The target is the bacterial protein RlpA, a probable endolytic peptidoglycan transglycosylase.

Target sequence: MKKHKKIALTTFFALLLGIIPYSKAHKYAYATRPAPREAKMGVASWYSKESPGIKRTTANNEIFDDTSLTCAMWGVPFHQKLRITNLQNGRSIVVRVNDRGPHKRLVRKGRVVDLTKRAFASLGATKKGLIPVKVEFL

Starting minibinder sequence: QEERERRSEEMKRKFRELFEPYLEVEEKEESDHDHHDHHHHHHDDEVVKQFRQMQKEFEEMERQ

Modelled complex:
């Protein structure tokens, strides 16, 4: 009987010790904790300031810069960081949402995100305009 | 092995496999300006539907 109490207290004791000091644990917990695992899959493409019909400003009123690591995605707050992974080669990058997503006709066909030219190229994409991606919210 | 991790990897693999026919449909529609084949169009709709279904299943799994 007393041994079962000690086992329960030991489990509680490990929790109370806070194995890492609170201030350093905050930094390490952020770095070593899994990011919240909300994720989506779909098709990514790219867009450029040189394309006809592309506005000079994004939906959140930033100057469009196709060399930035930013993206356009529906249903995501502006400034949200995303990890985009190319499912064909496993490469990933981190981008920030600053624009509205693709035309809804394309969304119905599975498009989830449009990337800047630099972000798309950084994923090892070829001259095809479409890649399969996982999108993780950071 | 957790069931969820196994399902996630299986879904990613299926998604990669569906992408090749999906890409062919998109490239074919760009090049078939002179011909409309309703039989190919019906098959093409099914490929896109399967792709969309996989997206929905993945998102539902990730929400749990």
């Amino acid at each position: 009987m007393k041994k079962h109490k000690k086992i329960a207290l030991t489990t509680f004791f490990a929790l109370l010790l806070g194995i890492i000091p609170y201030s350093k644990a905050h930094k390490y917990a952020y770095a070593t904790r899994p990011a919240p695992r909300e994720a989506k899959m779909g098709v990514a493409s790219w867009y450029s300031k040189e394309s006809p019909g592309i506005k000079r400003t994004t939906a959140n009123n930033e100057i469009f810069d196709d060399t930035s690591l930013t993206c356009a995605m529906w249903g995501v707050p502006f400034h949200q960081k995303l990890r985009i992974t190319n499912l064909q080669n496993g490469r990933s990058i981190v981008v920030r949402v600053n624009d509205r997503g693709p035309h809804k006709r394309l969304v119905r066909k599975g498009r989830v995100v449009d990337l800047t030219k630099r972000a798309f190229a950084s994923l090892g994409a070829t001259k095809k305009g479409l890649i399969p991606v996982k999108v993780e919210f950071l | 092995q957790e069931e969820r991790e196994r399902r996630s990897e299986e879904m990613k693999r299926k998604f990669r496999e569906l992408f090749e026919p999906y890409l062919e449909v998109e490239e074919k529609e760009e090049s078939d300006h002179d011909h409309h084949d309703h039989h190919h169009h019906h098959h093409d709709d099914e490929v896109v539907k399967q792709f969309r279904q996989m997206q929905k299943e993945f998102e539902e799994m990730e929400r749990q």

Every structure and effect on binding described here comes from computation, not experiment.

Is the K14Q candidate worth synthesizing if the goal is tighter binding?

Prediction: No, it probably binds far worse than the starting design, which remains the reference (the best design so far). Binder Lys14, in helix 1, has no lasting contact with the target, yet the glutamine version cannot be placed reliably on it. The contacts do not explain this loss.

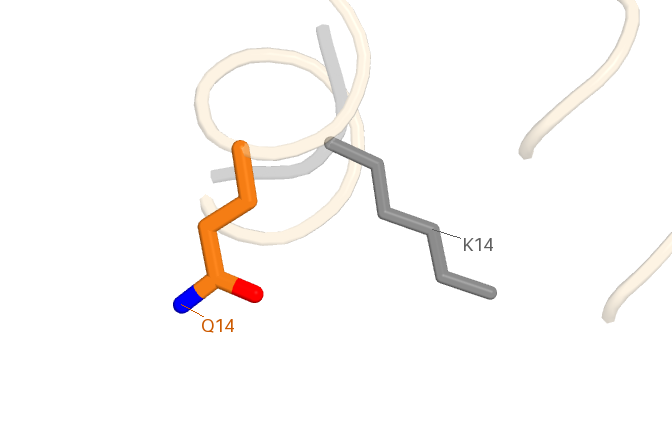
K14Q overlaid on the reference pose, with no target residue near enough to draw; close-ups show old side chains in gray, new ones in orange and target residues in blue. These views use one predicted model apiece and draw its polar contacts as dashes; a bond that most other predictions lack is treated as absent in the text.

How would you characterise the binding outcome of F15I?

Prediction: Severely impaired binding. Binder Phe15 rests against target Met41, Gly42, Leu87 and Pro132, and with isoleucine no dependable binding mode emerges. A smaller, branched side chain probably cannot cover this patch as the flat ring does, so Phe15 stays.

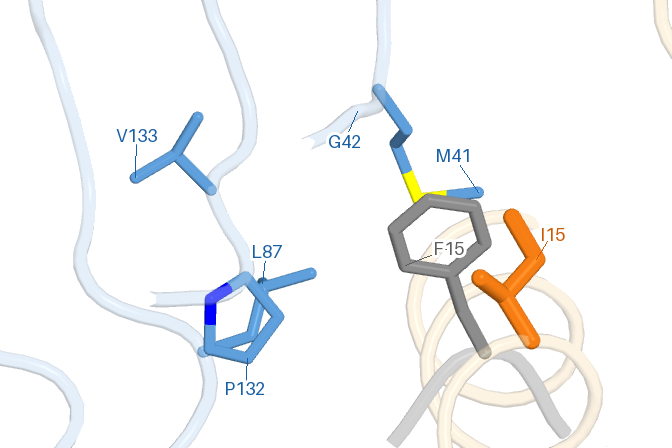
F15I overlaid on the reference pose, beside target Met41, Gly42, Leu87 and Pro132.

Does the R52K candidate gain or lose affinity for the target?

Prediction: It loses affinity and is set aside. Binder Arg52, in helix 2, hydrogen-bonds to the backbone of target Val107 and Arg108 and lies against Arg108 and Lys109. Lysine retains only the packing against Arg108, and a new contact between binder Gln55 and target Met41 does not compensate. Since the charge is conserved, arginine's forked array of hydrogen-bond donors seems to be what matters.

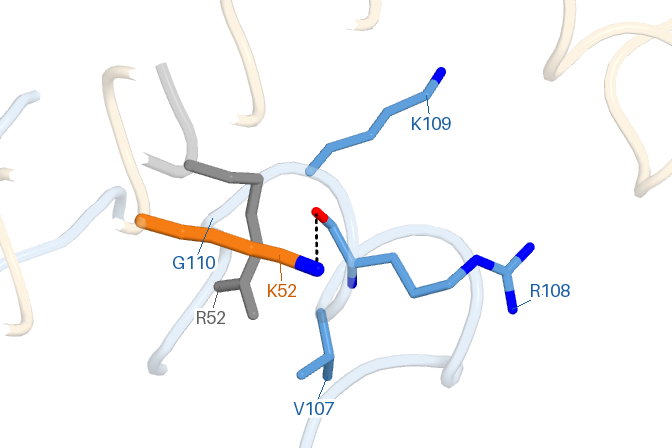
R52K with target Val107, Arg108, Lys109 and Gly110.

In short, what is the expected effect of K12E on binding?

Prediction: It is expected to enhance binding, and the candidate becomes the reference. Binder Lys12, in helix 1, touches target Leu87 but sits near the like-charged Lys134. Glutamate forms a salt bridge with that lysine and packs against it, Met41 and Leu87, while binder Gln55 also settles against Met41. Relief of charge repulsion is a plausible cause.

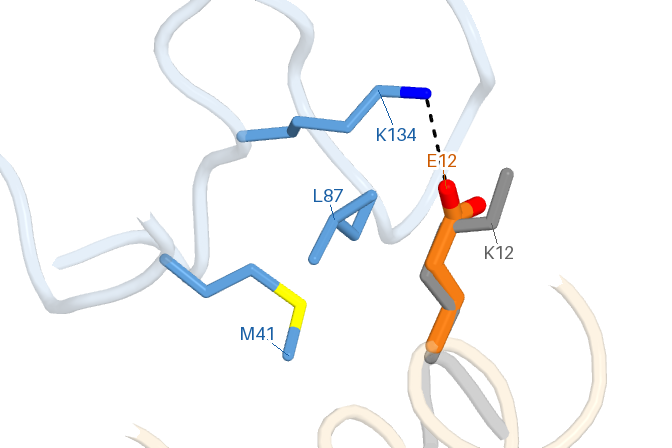
K12E with target Met41, Leu87 and Lys134.

Following F19I/R63H, how does the candidate compare with the reference?

Prediction: It binds far worse, and neither substitution is kept. Binder Phe19, in helix 1, spans target Val43, Leu130, Ile131 and Pro132, whereas isoleucine reaches only Pro132. In helix 2, His63 gives up the salt bridge from Arg63 to target Glu38. Binder Tyr22 also loses its hold on target Val43 and Lys109, although binder Arg16 and Glu20 gain hydrogen bonds to target Leu87 and Gln88, respectively. Either substitution could be responsible.

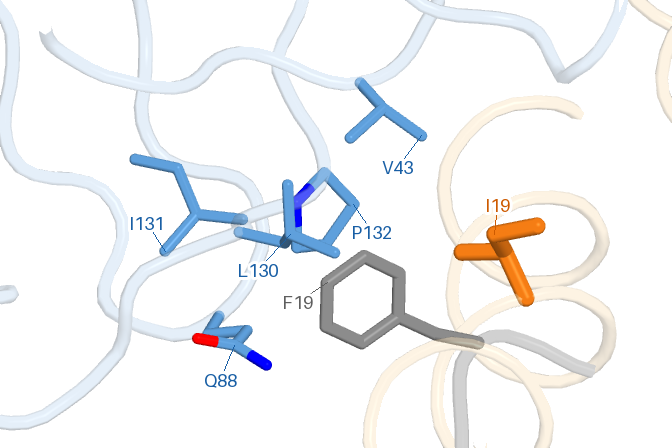
F19I with target Val43, Gln88, Leu130, Ile131 and Pro132.

Does E12M/L23E leave binding intact?

Prediction: No, it greatly impairs binding, and the reference stands. Methionine removes the charge that pairs with target Lys134, while glutamate replaces a helix 1 leucine lying against target Lys128 and Leu130. The modelled complex is too uncertain to show new contacts, and this pair alone cannot apportion the loss.

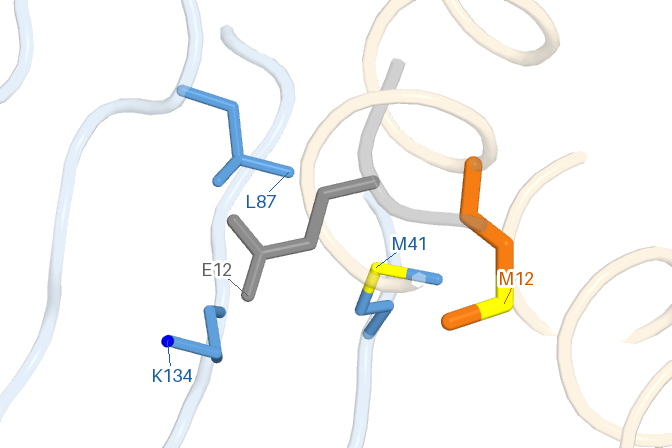
E12M overlaid on the reference pose, beside target Met41, Leu87 and Lys134.

Is E12T worth making for tighter binding?

Prediction: Probably not; binding looks about the same, so Glu12 stays. Threonine still touches target Met41 and Leu87 but lacks the salt bridge to Lys134, and binder Glu27 gains a contact with target Lys128. The earlier benefit of K12E may therefore owe more to removing lysine than to forming the bridge.

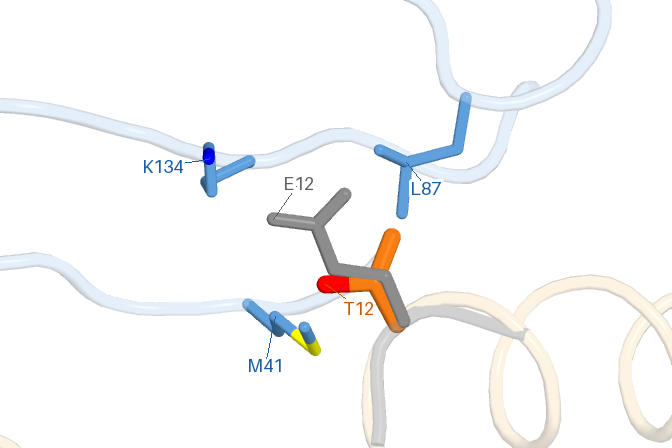
E12T with target Met41, Leu87 and Lys134.

How would you describe the binding outcome of F58Y/E62M?

Prediction: Improved binding, and both helix 2 substitutions enter the reference. Binder Tyr58 covers target Ala39, Lys40 and Met41 as phenylalanine does, but no longer touches Lys134. Binder Met62, like the glutamate it replaces, meets target Ala39. A nonpolar side chain may suit that alanine better, but neither substitution can be credited separately.

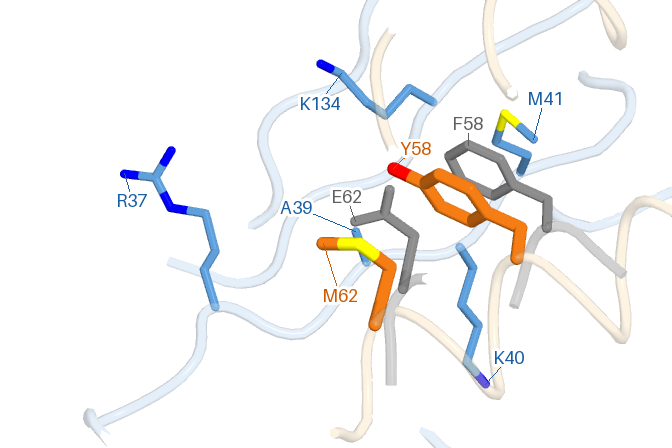
F58Y/E62M with target Arg37, Ala39, Lys40, Met41 and Lys134.

Does the Y58H/Q64D candidate gain or lose affinity?

Prediction: It loses a great deal of affinity and is dropped. Binder His58 still meets target Ala39, Lys40 and Met41, and the binder's last residue, 64, makes no persistent contact in either form. Binder Phe51 does part from target Gly110. The smaller, more polar histidine ring may pack less well, but the contacts hardly account for so large a loss.

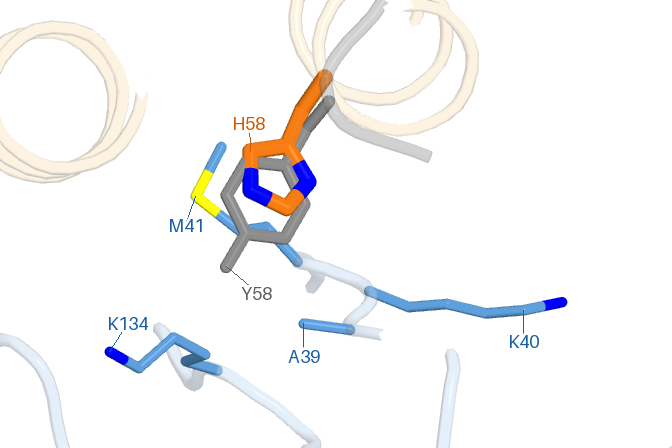
Y58H with target Ala39, Lys40, Met41 and Lys134.

Briefly, what effect on binding is expected from Q1W/F15K?

Prediction: It is expected to diminish binding sharply, leaving the reference as it is. The candidate has no reliable bound arrangement. Binder Gln1 does not engage the target, whereas F15K puts a charge in place of the ring covering target Met41, Gly42, Leu87 and Pro132. Given F15I, losing that ring is the likelier cause, though it is not isolated here.

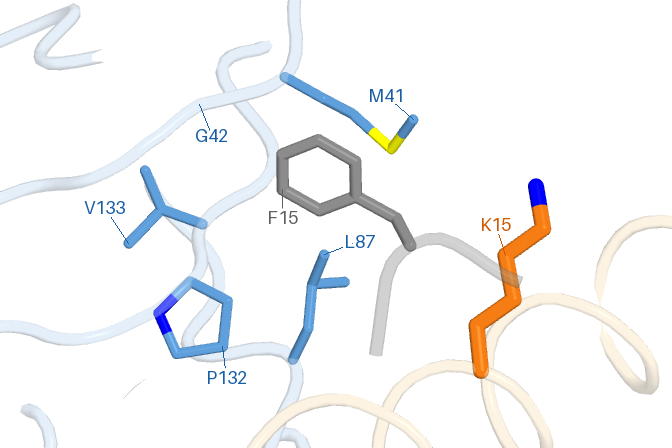
F15K overlaid on the reference pose, beside target Met41, Gly42, Leu87 and Pro132.

After F19P/V48W, how does binding compare with that of the reference?

Prediction: The candidate binds far worse and is discarded. Binder Pro19 keeps none of the phenylalanine's contacts, while Trp48, in helix 2, touches target Lys109 as valine does. Binder Phe15 loses target Gly42 and Pro132, and binder Leu23 loses target Lys128, despite new contacts from binder Arg16, Leu18 and Phe51. Proline may both vacate the hydrophobic patch and distort helix 1, though the bulky tryptophan could contribute.

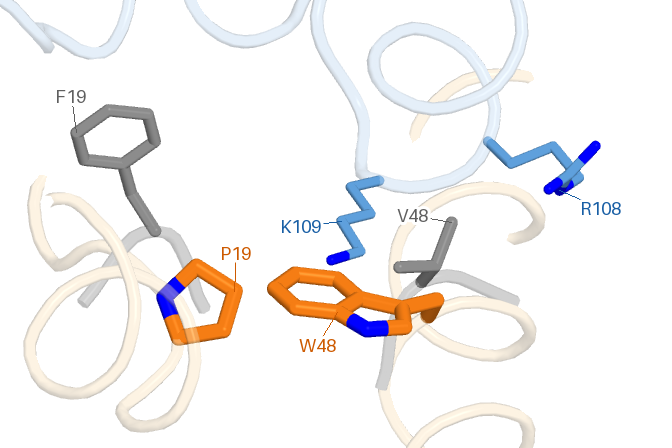
F19P/V48W with target Arg108 and Lys109, the reference binder overlaid on the new pose.

Does F19L/Y58L leave binding intact?

Prediction: No, it impairs binding badly, so both aromatic residues stay. Leucines replace the binder's rings over target Val43 and Pro132 and over target Ala39 to Met41, and no trustworthy complex results. Hydrophobic character alone appears insufficient at one or both sites.

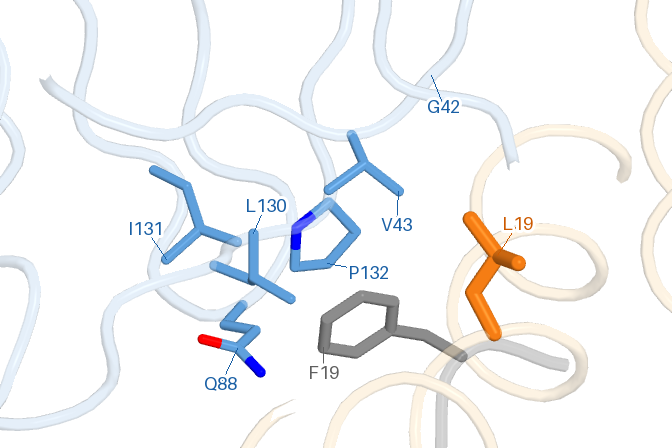
F19L with target Gly42, Val43, Gln88, Leu130, Ile131 and Pro132.

If tighter binding is the goal, is E2T/R16V worth synthesizing?

Prediction: Yes, it likely binds better, and it becomes the reference. Both sites are in helix 1. Binder position 2 has no stable target contact before or after, while Val16 takes over arginine's contact with target Leu87. Valine may suit that nonpolar neighbour, and it removes a positive charge near a lysine-rich surface, but the two substitutions are not tested apart.

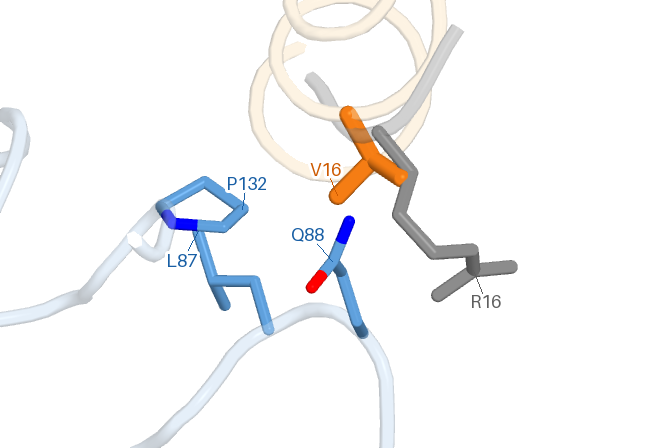
R16V with target Leu87, Gln88 and Pro132.

How would you characterise binding after H40Q?

Prediction: Essentially unchanged binding, and the reference keeps His40. Neither side chain at this binder loop position holds on to the target. A salt bridge appears between binder Glu26 and target Lys109, without evident benefit.

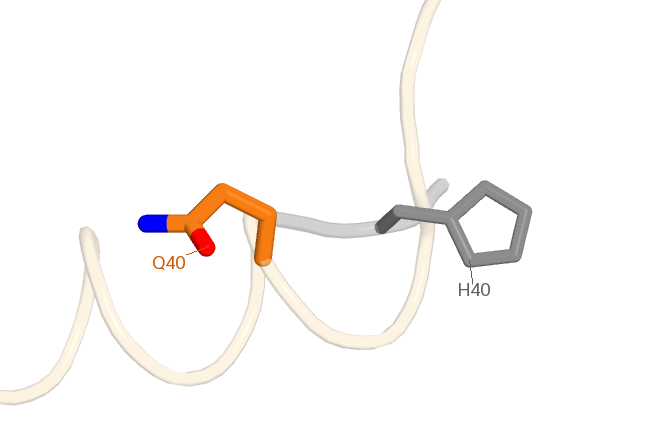
H40Q, with the reference binder overlaid on the new pose and no target residue near enough to draw.

Does L23E on its own gain or lose affinity?

Prediction: Neither; affinity is about the same, and Leu23 stays. The binder's leucine rests on target Leu130, whereas glutamate only grazes Lys128 and Leu130. Binder Gln55 gains packing against target Met41. This tolerance suggests that the loss with E12M/L23E comes from methionine or from the combination, although the reference has since changed.

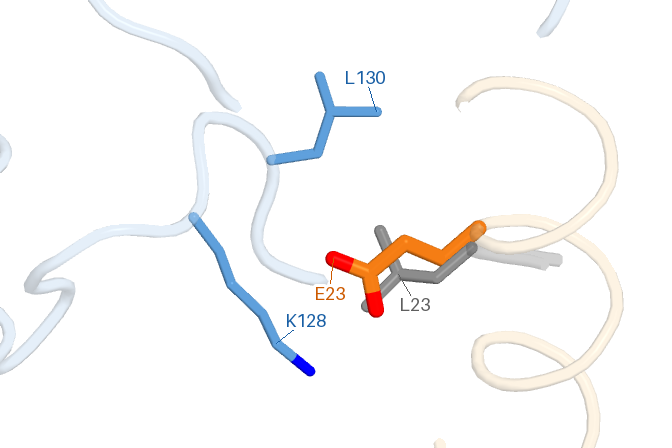
L23E with target Lys128 and Leu130.

What should L23E/D32G do to binding?

Prediction: It is expected to have little effect, and neither substitution is adopted. Binder Glu23 now leans on target Lys128 instead of Leu130, and binder Gln55 again packs against target Met41. Position 32, in the binder's loop, makes no regular contact as aspartate or glycine. Both positions seem peripheral.

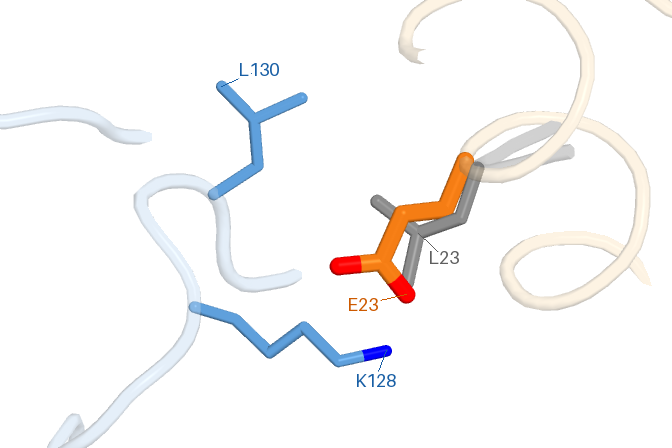
L23E in the L23E/D32G candidate, with target Lys128 and Leu130.

Following M11A, how does the candidate compare with the reference?

Prediction: It binds comparably, and Met11 is retained. This binder helix 1 position only brushes target Met41 with either side chain, so shortening it probably sacrifices little.

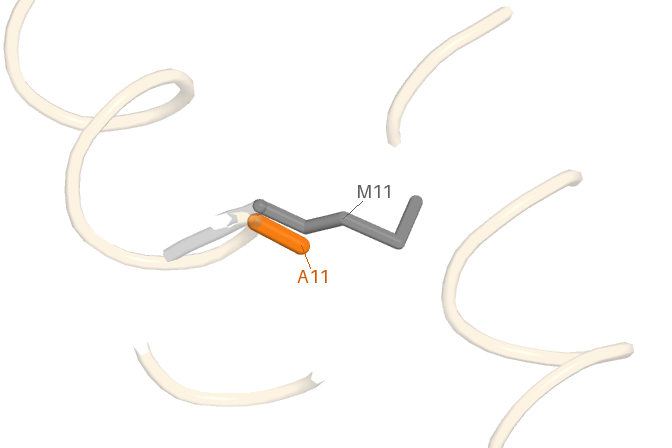
M11A, with no target residue near enough to draw.

The best design overall carries E2T/K12E/R16V/F58Y/E62M. It has a confidently modelled interface and is predicted to bind far better than the starting design.

Final sequence: QTERERRSEEMERKFVELFEPYLEVEEKEESDHDHHDHHHHHHDDEVVKQFRQMQKEYEEMMRQ

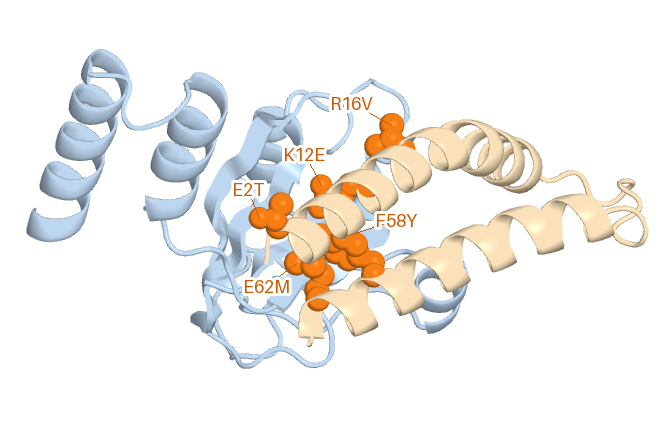
The final complex, with the target in pale blue, the binder in pale orange and side chains that differ from the start as orange spheres.

Against RlpA, the predictions favor aromatic side chains laid over the target's strands. On binder helix 1, Phe15 covers target Met41, Gly42 and Pro132, while Phe19 covers Val43, Gln88 and Leu130 to Pro132. On helix 2, Tyr58 covers target Ala39 to Met41, with binder Met62 alongside. Hydrogen bonds to the target backbone complete this core: binder Arg52, favored over lysine, reaches Val107 and Arg108, while binder Tyr22 and Gln55, neither varied here, reach Lys109 and Met41 plus Gly110, respectively.

Around the core, the predictions favor glutamate or threonine at binder position 12, near target Lys134, and valine at 16, tested only with Thr2. Binder positions 11, 23, 32 and 40 tolerate some change. The predictions argue against lysine at 12, glutamine at 14 and the E12M/L23E pair. They also argue for keeping Phe15, Phe19 and a phenylalanine or tyrosine at 58: every candidate giving up one of these is predicted to bind far worse, though only position 15 is tested alone.